# Reading a minibinder interface, mutant by mutant

Our target was a metal dependent phosphohydrolase from Chromatiaceae: MLHAAHTTIKSVATARSRSYIHQRVTMNDMKLNMQDIARSGHVTRWHSVRCARSQTLAEHHYLVTMIARELMIRILGDELPAETRLQALEYALTHDAPELLTGDLPSPLKHRIAEITGANDPLVRIEREIAPEIAARKSALEGSALALIIKLADLMDGCLFIHEEGIGRHAALVAQKSEAALRQKTEEAQKTFSHLDWSPVMELYSQMRGESGADNRLLFERAQPTG

Our starting point was this 84-residue minibinder: SPKAEKRRLMVARMEDLLAKVKAKYKELKDSGDLDDEKEKTYKKTKADIEAFFKKADAMGDDDDLKELFSIYLILELAAHSFLN

Here is the predicted structure of the unmutated complex.
Amino acid sequence: MLHAAHTTIKSVATARSRSYIHQRVTMNDMKLNMQDIARSGHVTRWHSVRCARSQTLAEHHYLVTMIARELMIRILGDELPAETRLQALEYALTHDAPELLTGDLPSPLKHRIAEITGANDPLVRIEREIAPEIAARKSALEGSALALIIKLADLMDGCLFIHEEGIGRHAALVAQKSEAALRQKTEEAQKTFSHLDWSPVMELYSQMRGESGADNRLLFERAQPTG
Amino acid sequence: SPKAEKRRLMVARMEDLLAKVKAKYKELKDSGDLDDEKEKTYKKTKADIEAFFKKADAMGDDDDLKELFSIYLILELAAHSFLN
């Protein structure tokens, strides 16, 4: 009896271990689906920084998309072809969707992994496996002015969130570094795409921070007769 | 003229992109990674960029840039798609 029970227990444990590993490693089921998207309000960001509230992935995607849309209007104007605008907005709306499965991966960690691994970055491979369509959109945009607009929108959302919601000394340091990164990336954009005016980046950021008097005037501005 | 300067900068950027596209094509050919789809994409991208240069060259210094800029934005994306 003892030998039979022992053998049965070992067999059951082995079978469950293989099933668990098999599900995690080999599945086409690792690709994102709409059930995963439905959890966008559950997955949160900023786990290494003390904040007054959690930012959900859904909130982040929405804000990045809205900021990118505004920057495309102000920097590129009405001449941006509709198909190109759609590709950019679809990427902005879904750019962090792999985090529905991986969890939030802070930017400093992603950068450090890229530094260590070079061309063999495992996060890039994992994202391609989870979301091949999103990876393809990212790849198609990479290096373009549109990709840079989306990157600036992503940085701006981060700056806005941590400025409003961050608590304590470490959060204050993160806020300072985030704003410096936004300014630096804007300067890089202006040098790389010198035929475009990137001043709308910091102007929009100031507006959304509520630092512009024009925004407060809109709250109290009355319609003026124009004749 | 601000329009002539903007046109010149777009042309210069597209010249740089075309050079990168050609270098990528040579890399793919030399490494054996060039398939029929990539060769078709290369030929179309190159031809479209060359047509952009002809259009830009035919323009006067004060001509409206709307159409040229629209074409530029499409081609910038197409070039980067091939490079990546």
């Amino acid at each position: 009896m003892l030998h039979a029970a022992h053998t049965t227990i070992k067999s059951v444990a082995t079978a469950r271990s293989r099933s668990y590993i098999h599900q995690r490693v080999t599945m086409n089921d690792m690709k994102l689906n709409m059930q995963d998207i439905a959890r966008s309000g559950h997955v949160t960001r900023w786990h290494s920084v003390r904040c007054a509230r959690s930012q959900t992935l859904a909130e982040h995607h929405y804000l990045v998309t809205m900021i990118a849309r505004e920057l495309m209007i102000r920097i590129l104007g009405d001449e941006l072809p509709a198909e190109t605008r759609l590709q950019a907005l679809e990427y902005a709306l879904t750019h962090d969707a792999p985090e529905l499965l991986t969890g939030d991966l802070p930017s400093p960690l992603k950068h450090r992994i890229a530094e260590i691994t070079g061309a063999n970055d495992p996060l890039v491979r994992i994202e391609r496996e989870i979301a091949p369509e999103i990876a393809a959109r990212k790849s198609a945009l990479e290096g373009s002015a549109l990709a840079l607009i989306i990157k600036l929108a992503d940085l701006m959302d981060g700056c806005l969130f941590i400025h409003e919601e961050g608590i304590g000394r470490h959060a204050a340091l993160v806020a300072q570094k985030s704003e410096a990164a936004l300014r630096q990336k804007t300067e890089e954009a202006q040098k790389t795409f010198s035929h475009l005016d990137w001043s709308p980046v910091m102007e929009l950021y100031s507006q959304m921070r509520g630092e512009s008097g024009a925004d407060n005037r809109l709250l109290f501005e009355r319609a003026q007769p124009t004749g | 003229s601000p329009k002539a300067e903007k046109r010149r900068l777009m042309v210069a950027r597209m010249e740089d992109l075309l050079a990168k596209v050609k270098a990528k094509y040579k890399e793919l050919k030399d490494s054996g990674d060039l398939d029929d789809e990539k060769e078709k994409t290369y030929k179309k991208t190159k031809a479209d960029i060359e047509a952009f240069f002809k259009k830009a060259d035919a323009m006067g210094d004060d001509d409206d840039l709307k159409e040229l800029f629209s074409i530029y934005l499409i081609l910038e994306l197409a070039a980067h798609s091939f490079l990546n």

Every structure and binding effect here was computed, and each would need confirmation at the bench.

## Leu9Glu and Ser70Arg

Let's begin with Leu9Glu and Ser70Arg. On the binder's first helix, Leu9 rested against target His195, while Ser70, on its third, hydrogen-bonded to the backbone of target Glu79.

This mutant was predicted to bind more weakly, so the starting design remained the parent, our best design so far. No reliable pose emerged. A charge in place of leucine or a long arginine in place of serine could each have been responsible.

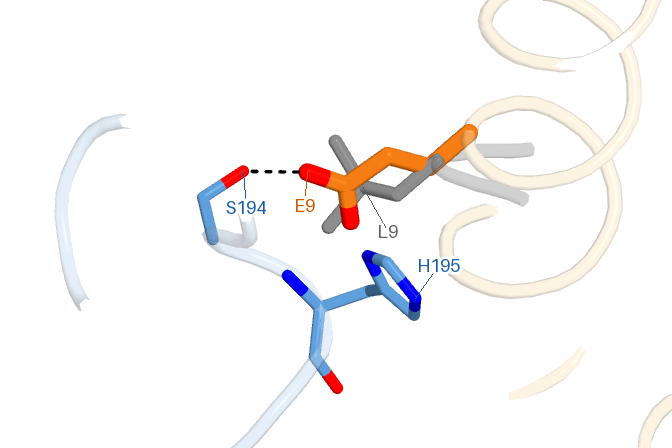
Leu9Glu near target Ser194 and His195, with the old side chain gray, the new one orange and target residues blue. Each close-up shows one of several predicted models, with close polar atoms joined by dashes; the text goes by what most predictions agree on, which may be fewer bonds.

## Phe69Leu and Leu73Ile

Next came Phe69Leu and Leu73Ile. The phenylalanine lay against target Leu76, Glu79 and Leu196, and the leucine against target Leu80 and Pro81.

Predicted affinity was about the same, and the parent stayed. Leu69 and Ile73 still reached those target leucines, which may have been enough, although binder Tyr72 lost its hydrogen bond to target His195.

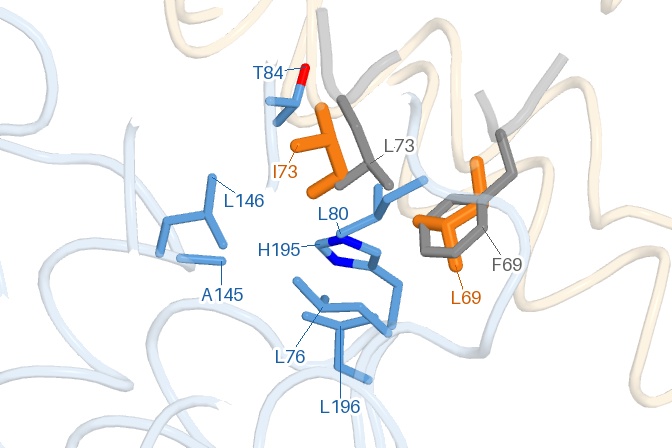
Phe69Leu and Leu73Ile among target residues including Leu76, Leu80 and Leu196.

## Leu77Val

Leu77Val shortened a third-helix side chain that touched target Leu141.

The mutation was computed to be favorable and was carried forward. Valine kept the same partner, so the contacts didn't explain the gain, though a smaller hydrophobic group may have fitted more easily.

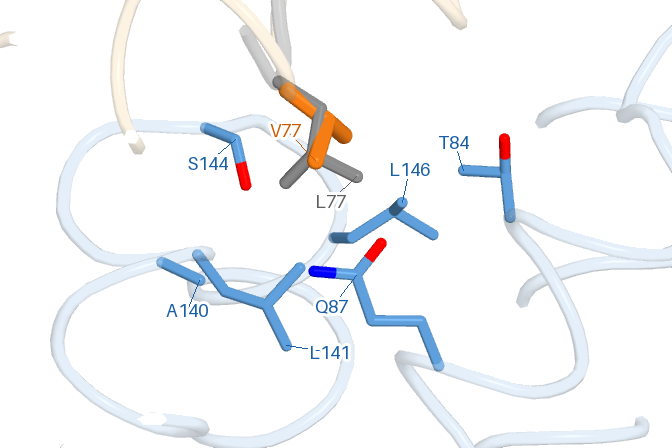
Leu77Val with target residues including Thr84, Leu141 and Leu146.

## Ile74His and Glu76Asp

Now consider Ile74His with Glu76Asp. Binder Ile74 leaned on target Pro81, while binder Glu76 met target Ser144 and hydrogen-bonded to the backbone of Ala145.

Predicted affinity increased greatly, and both mutations entered the parent. Asp76 preserved glutamate's contacts, whereas His74 only grazed target Pro81 and Thr84. Binder Val77 now reached Thr84 too, and binder His80 lost a hydrogen bond to target Glu142. Perhaps the shorter aspartate had less flexibility to give up, but neither mutation was tested alone.

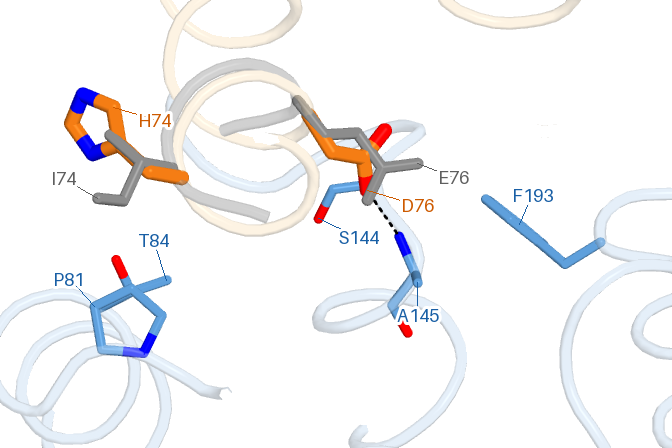
Ile74His and Glu76Asp with target Pro81, Thr84, Ser144, Ala145 and Phe193.

## Ser81Trp

Near the binder's end, Ser81Trp replaced a serine that sat against target Ala140, their backbones joined by a hydrogen bond.

The predicted effect was strongly negative, so serine stayed. The mutant could not be placed with confidence. Such a close approach probably left little room for an indole ring.

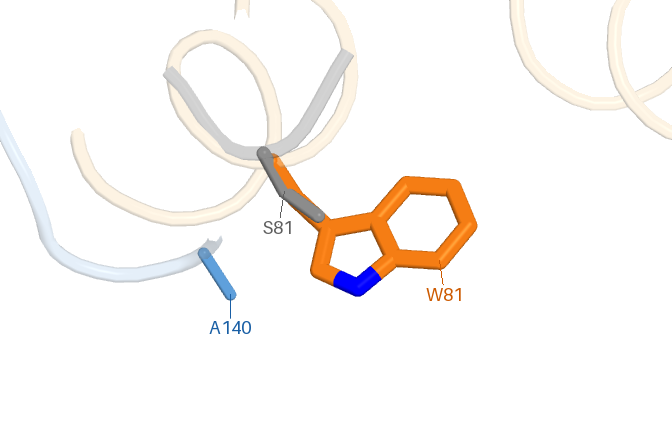
Ser81Trp beside target Ala140.

## Lys6Tyr

Back on the first helix, Lys6Tyr changed a residue that only brushed target His195.

This mutant was predicted to bind much more weakly and was dropped. Without a dependable pose, we couldn't tell whether the lost charge or the added ring mattered more.

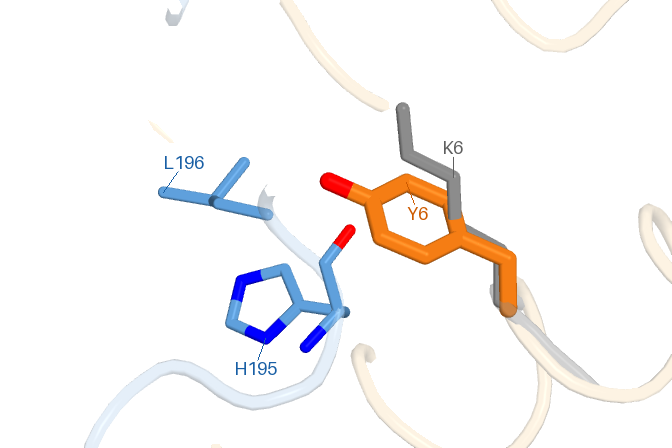
Lys6Tyr laid onto the parent's pose, near target His195 and Leu196.

## Leu9Phe

One turn along, Leu9Phe put a ring where leucine had contacted target His195.

The predicted effect was neutral, and leucine was retained. Phe9 also met His195, while binder Met10 lost that contact and binder His80 lost its hydrogen bond to target Gly143. The extra bulk apparently bought nothing overall.

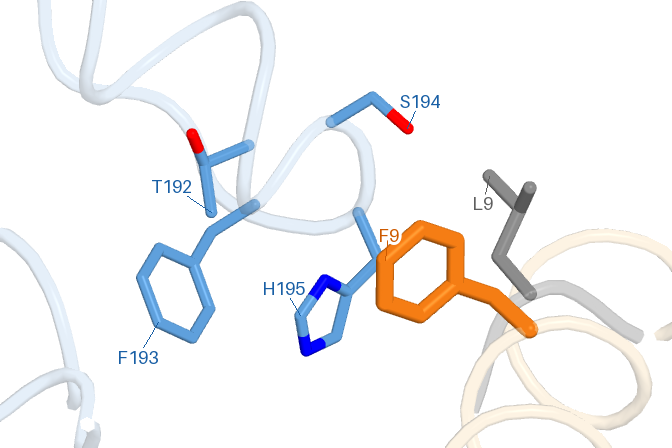
Leu9Phe alongside target Thr192, Phe193, Ser194 and His195.

## Arg13Tyr

What about Arg13Tyr? This first-helix arginine lay against target Phe193 and hydrogen-bonded to the backbone of target Gly143.

Predicted affinity increased, giving us a new parent. Tyr13 gave up the hydrogen bond but touched both Phe193 and His195 of the target. Packing among rings plausibly outweighed that loss, along with the loss of binder Ser81's backbone hydrogen bond.

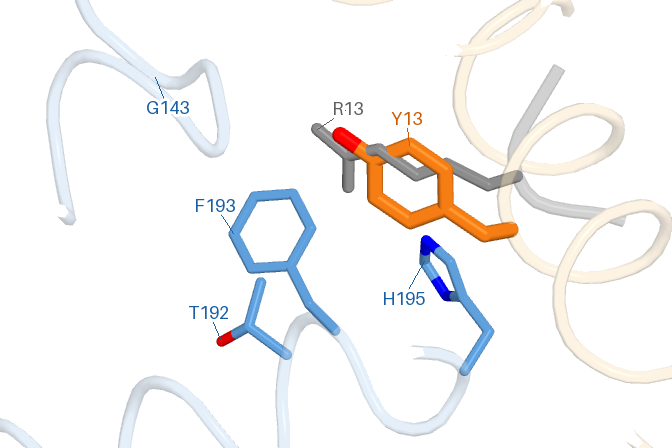
Arg13Tyr with target Gly143, Thr192, Phe193 and His195.

## Phe69Gln and Asp76Val

Phe69Gln came with Asp76Val. The binder's phenylalanine covered target Leu76, Glu79 and Leu196, and its aspartate engaged target Ser144 and the Ala145 backbone.

The pair was computed to be highly unfavorable and went no further. No trustworthy pose was found, but chemistry offered two suspects: glutamine put a polar amide among leucines, and valine's side chain could not accept a hydrogen bond.

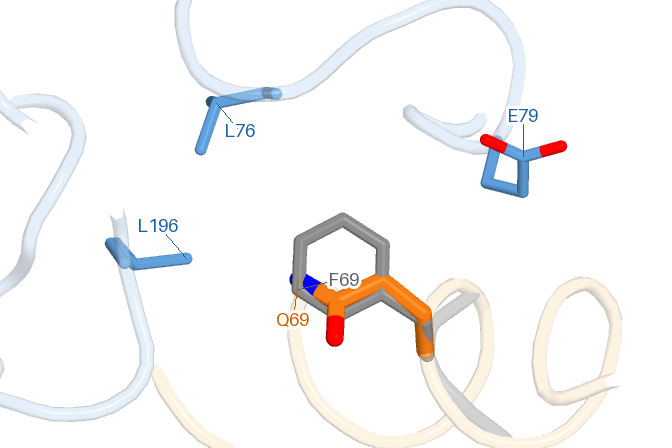
Phe69Gln laid onto the parent's pose, with target Leu76, Glu79 and Leu196.

## Lys66Arg and Val77Ala

Then we had Lys66Arg and Val77Ala, both on the third helix. Lysine touched target Glu79, and valine touched target Thr84 and Leu141.

Predicted affinity decreased sharply, leaving the parent in place. Arg66 still met Glu79, but Ala77 lost Leu141 and scarcely reached target Thr84 and Ala140. Alanine was probably too small, though arginine could have contributed.

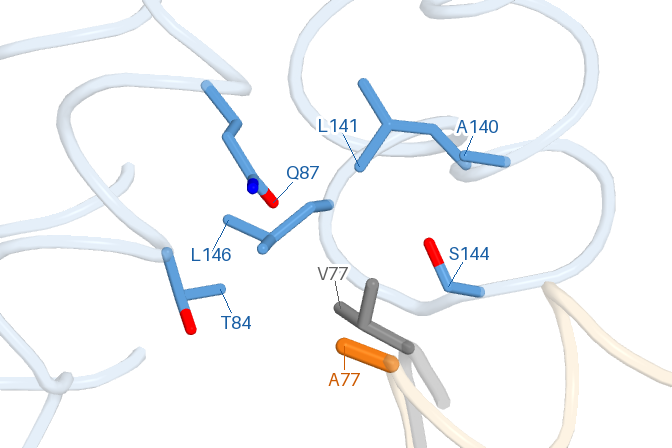
Val77Ala with target residues including Thr84, Ala140 and Leu141.

## Tyr72Trp and His74Ile

Tyr72Trp was paired with His74Ile, a return to the starting residue. On the third helix, Tyr72 touched and hydrogen-bonded to target His195, while His74 skimmed target Pro81 and Thr84.

The mutant was predicted to bind more tightly and became the parent. Trp72 lost the hydrogen bond but spanned target Ala145, Phe193 and His195, and Ile74 settled against Pro81 again. Binder Tyr13 let go of His195. Broader nonpolar packing likely helped, though we couldn't divide the credit.

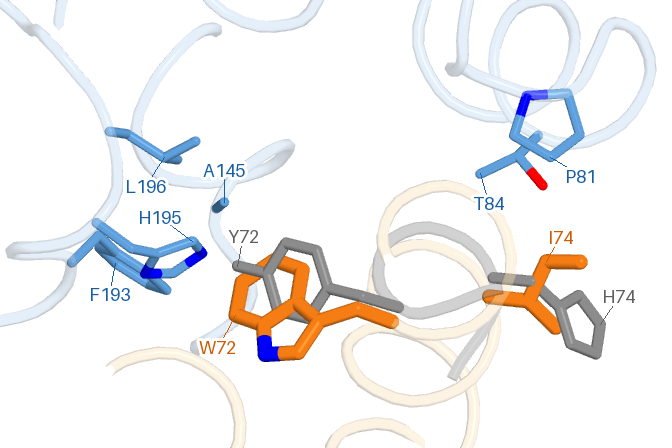
Tyr72Trp and His74Ile with target residues including Pro81, Ala145, Phe193 and His195.

## Trp72Leu and Ile74Leu

Trp72Leu and Ile74Leu revisited those positions, where tryptophan bridged target Ala145, Phe193 and His195 and isoleucine met target Pro81.

Here the predicted effect was negative, and neither mutation was kept. Leu74 still reached Pro81, although binder Leu73 no longer did, and Leu72 held only His195. That suggested, without proving it, that the indole's breadth mattered.

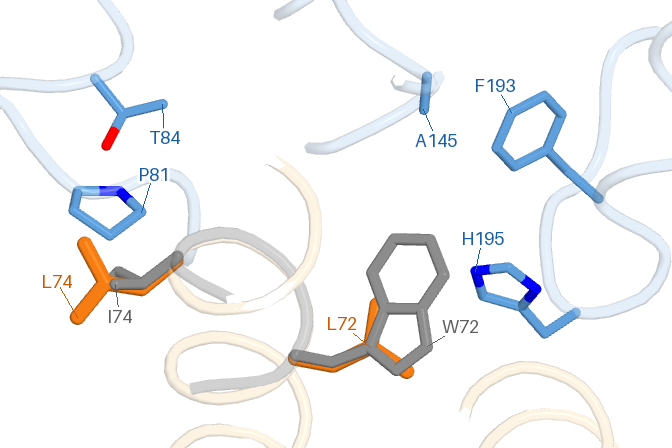
Trp72Leu and Ile74Leu with target Pro81, Thr84, Ala145, Phe193 and His195.

## Tyr13Arg and Ser81Asp

Tyr13Arg and Ser81Asp changed the residues lying against target Phe193 and Ala140, respectively.

Together they were computed to be very unfavorable, so the parent stood. Both new residues kept those partners, so the contacts said little about why. Arginine had already fared worse than tyrosine here, and aspartate may have added the cost of pulling a charge out of water.

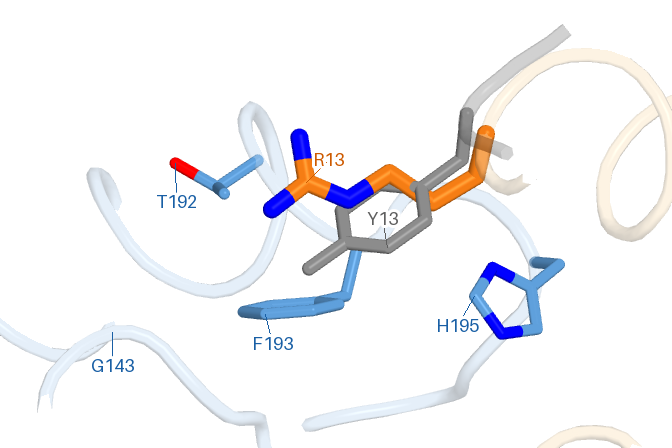
Tyr13Arg with target Gly143, Thr192, Phe193 and His195.

## Lys6His

Lys6His took us back to the lysine that made only glancing contact with target His195.

Predicted affinity decreased, and lysine stayed. His6 lay against His195 and hydrogen-bonded to its backbone, and binder Lys66 gained a salt bridge to target Glu79. But binder Phe69 and Ser70 both lost their hold on Glu79, so a local gain may have cost a better fit elsewhere.

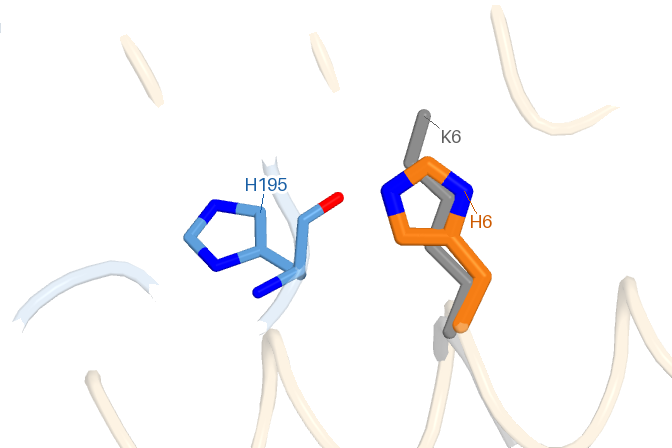
Lys6His beside target His195.

## Lys6Tyr on the Tyr13 and Trp72 parent

Lys6Tyr then appeared in the updated parent, whose lysine still only just reached target His195.

The mutant was predicted to bind far more weakly and was set aside. Again, it had no convincing pose. Taken with histidine, this suggested that the position preferred lysine's charge or flexibility to a ring.

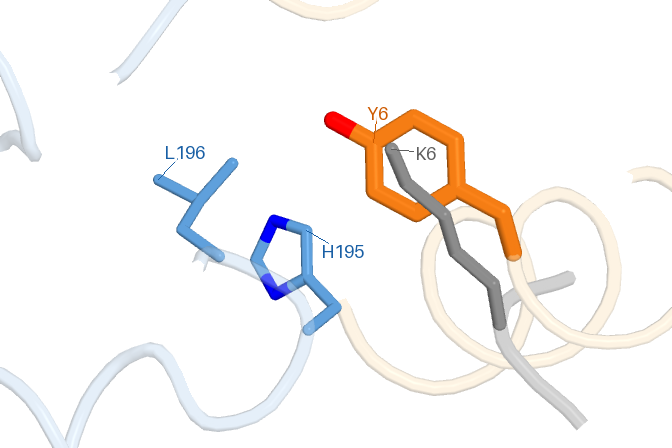
Lys6Tyr near target His195 and Leu196.

## His80Met

His80Met replaced a third-helix histidine that rested on target Gly143 and Ser144 and hydrogen-bonded to the glycine's backbone.

The mutation was computed to be unfavorable and was not adopted. Methionine kept the packing without the hydrogen bond, and binder Phe69 and Ser70 lost contact with target Glu79. The target loop at Gly143 probably favored a polar partner.

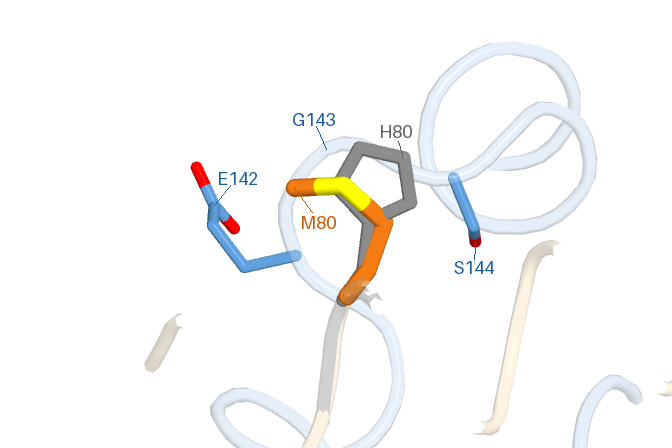
His80Met with target Glu142, Gly143 and Ser144.

## Arg13Tyr, Tyr72Trp, Glu76Asp and Leu77Val together

The best design carried these four mutations and was predicted to bind far more tightly than the start, with a confidently modelled interface.

Here was its sequence: SPKAEKRRLMVAYMEDLLAKVKAKYKELKDSGDLDDEKEKTYKKTKADIEAFFKKADAMGDDDDLKELFSIWLILDVAAHSFLN

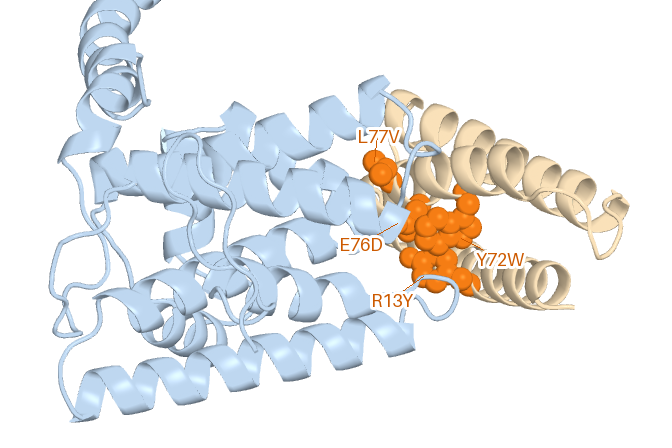
The final complex, with the target pale blue, the binder pale orange and side chains differing from the start as orange spheres.

So what did this target want? The predictions favored aromatic residues at binder positions 13 and 72, against target Phe193, with tryptophan also reaching Ala145 and His195. They favored hydrophobic residues at binder positions 69, 73 and 74, facing target Leu76, Leu80, Pro81 and Leu196, and at position 9, beside His195. At position 77, against target Leu141, valine did best.

Around that packing, the favored design offered hydrogen bonds to the target's backbone: binder Ser70 to Glu79, Asp76 to Ala145, His80 to Gly143, and the unvaried Asn84 to Ser139 and Glu142.

As for what to avoid on the binder, the predictions argued against rings in place of Lys6, tryptophan at 81 and methionine at 80. Less certainly, because the mutations came in pairs, they disfavored charges at 9, 70 and 81, glutamine at 69, leucine at 72, valine at 76 and alanine at 77.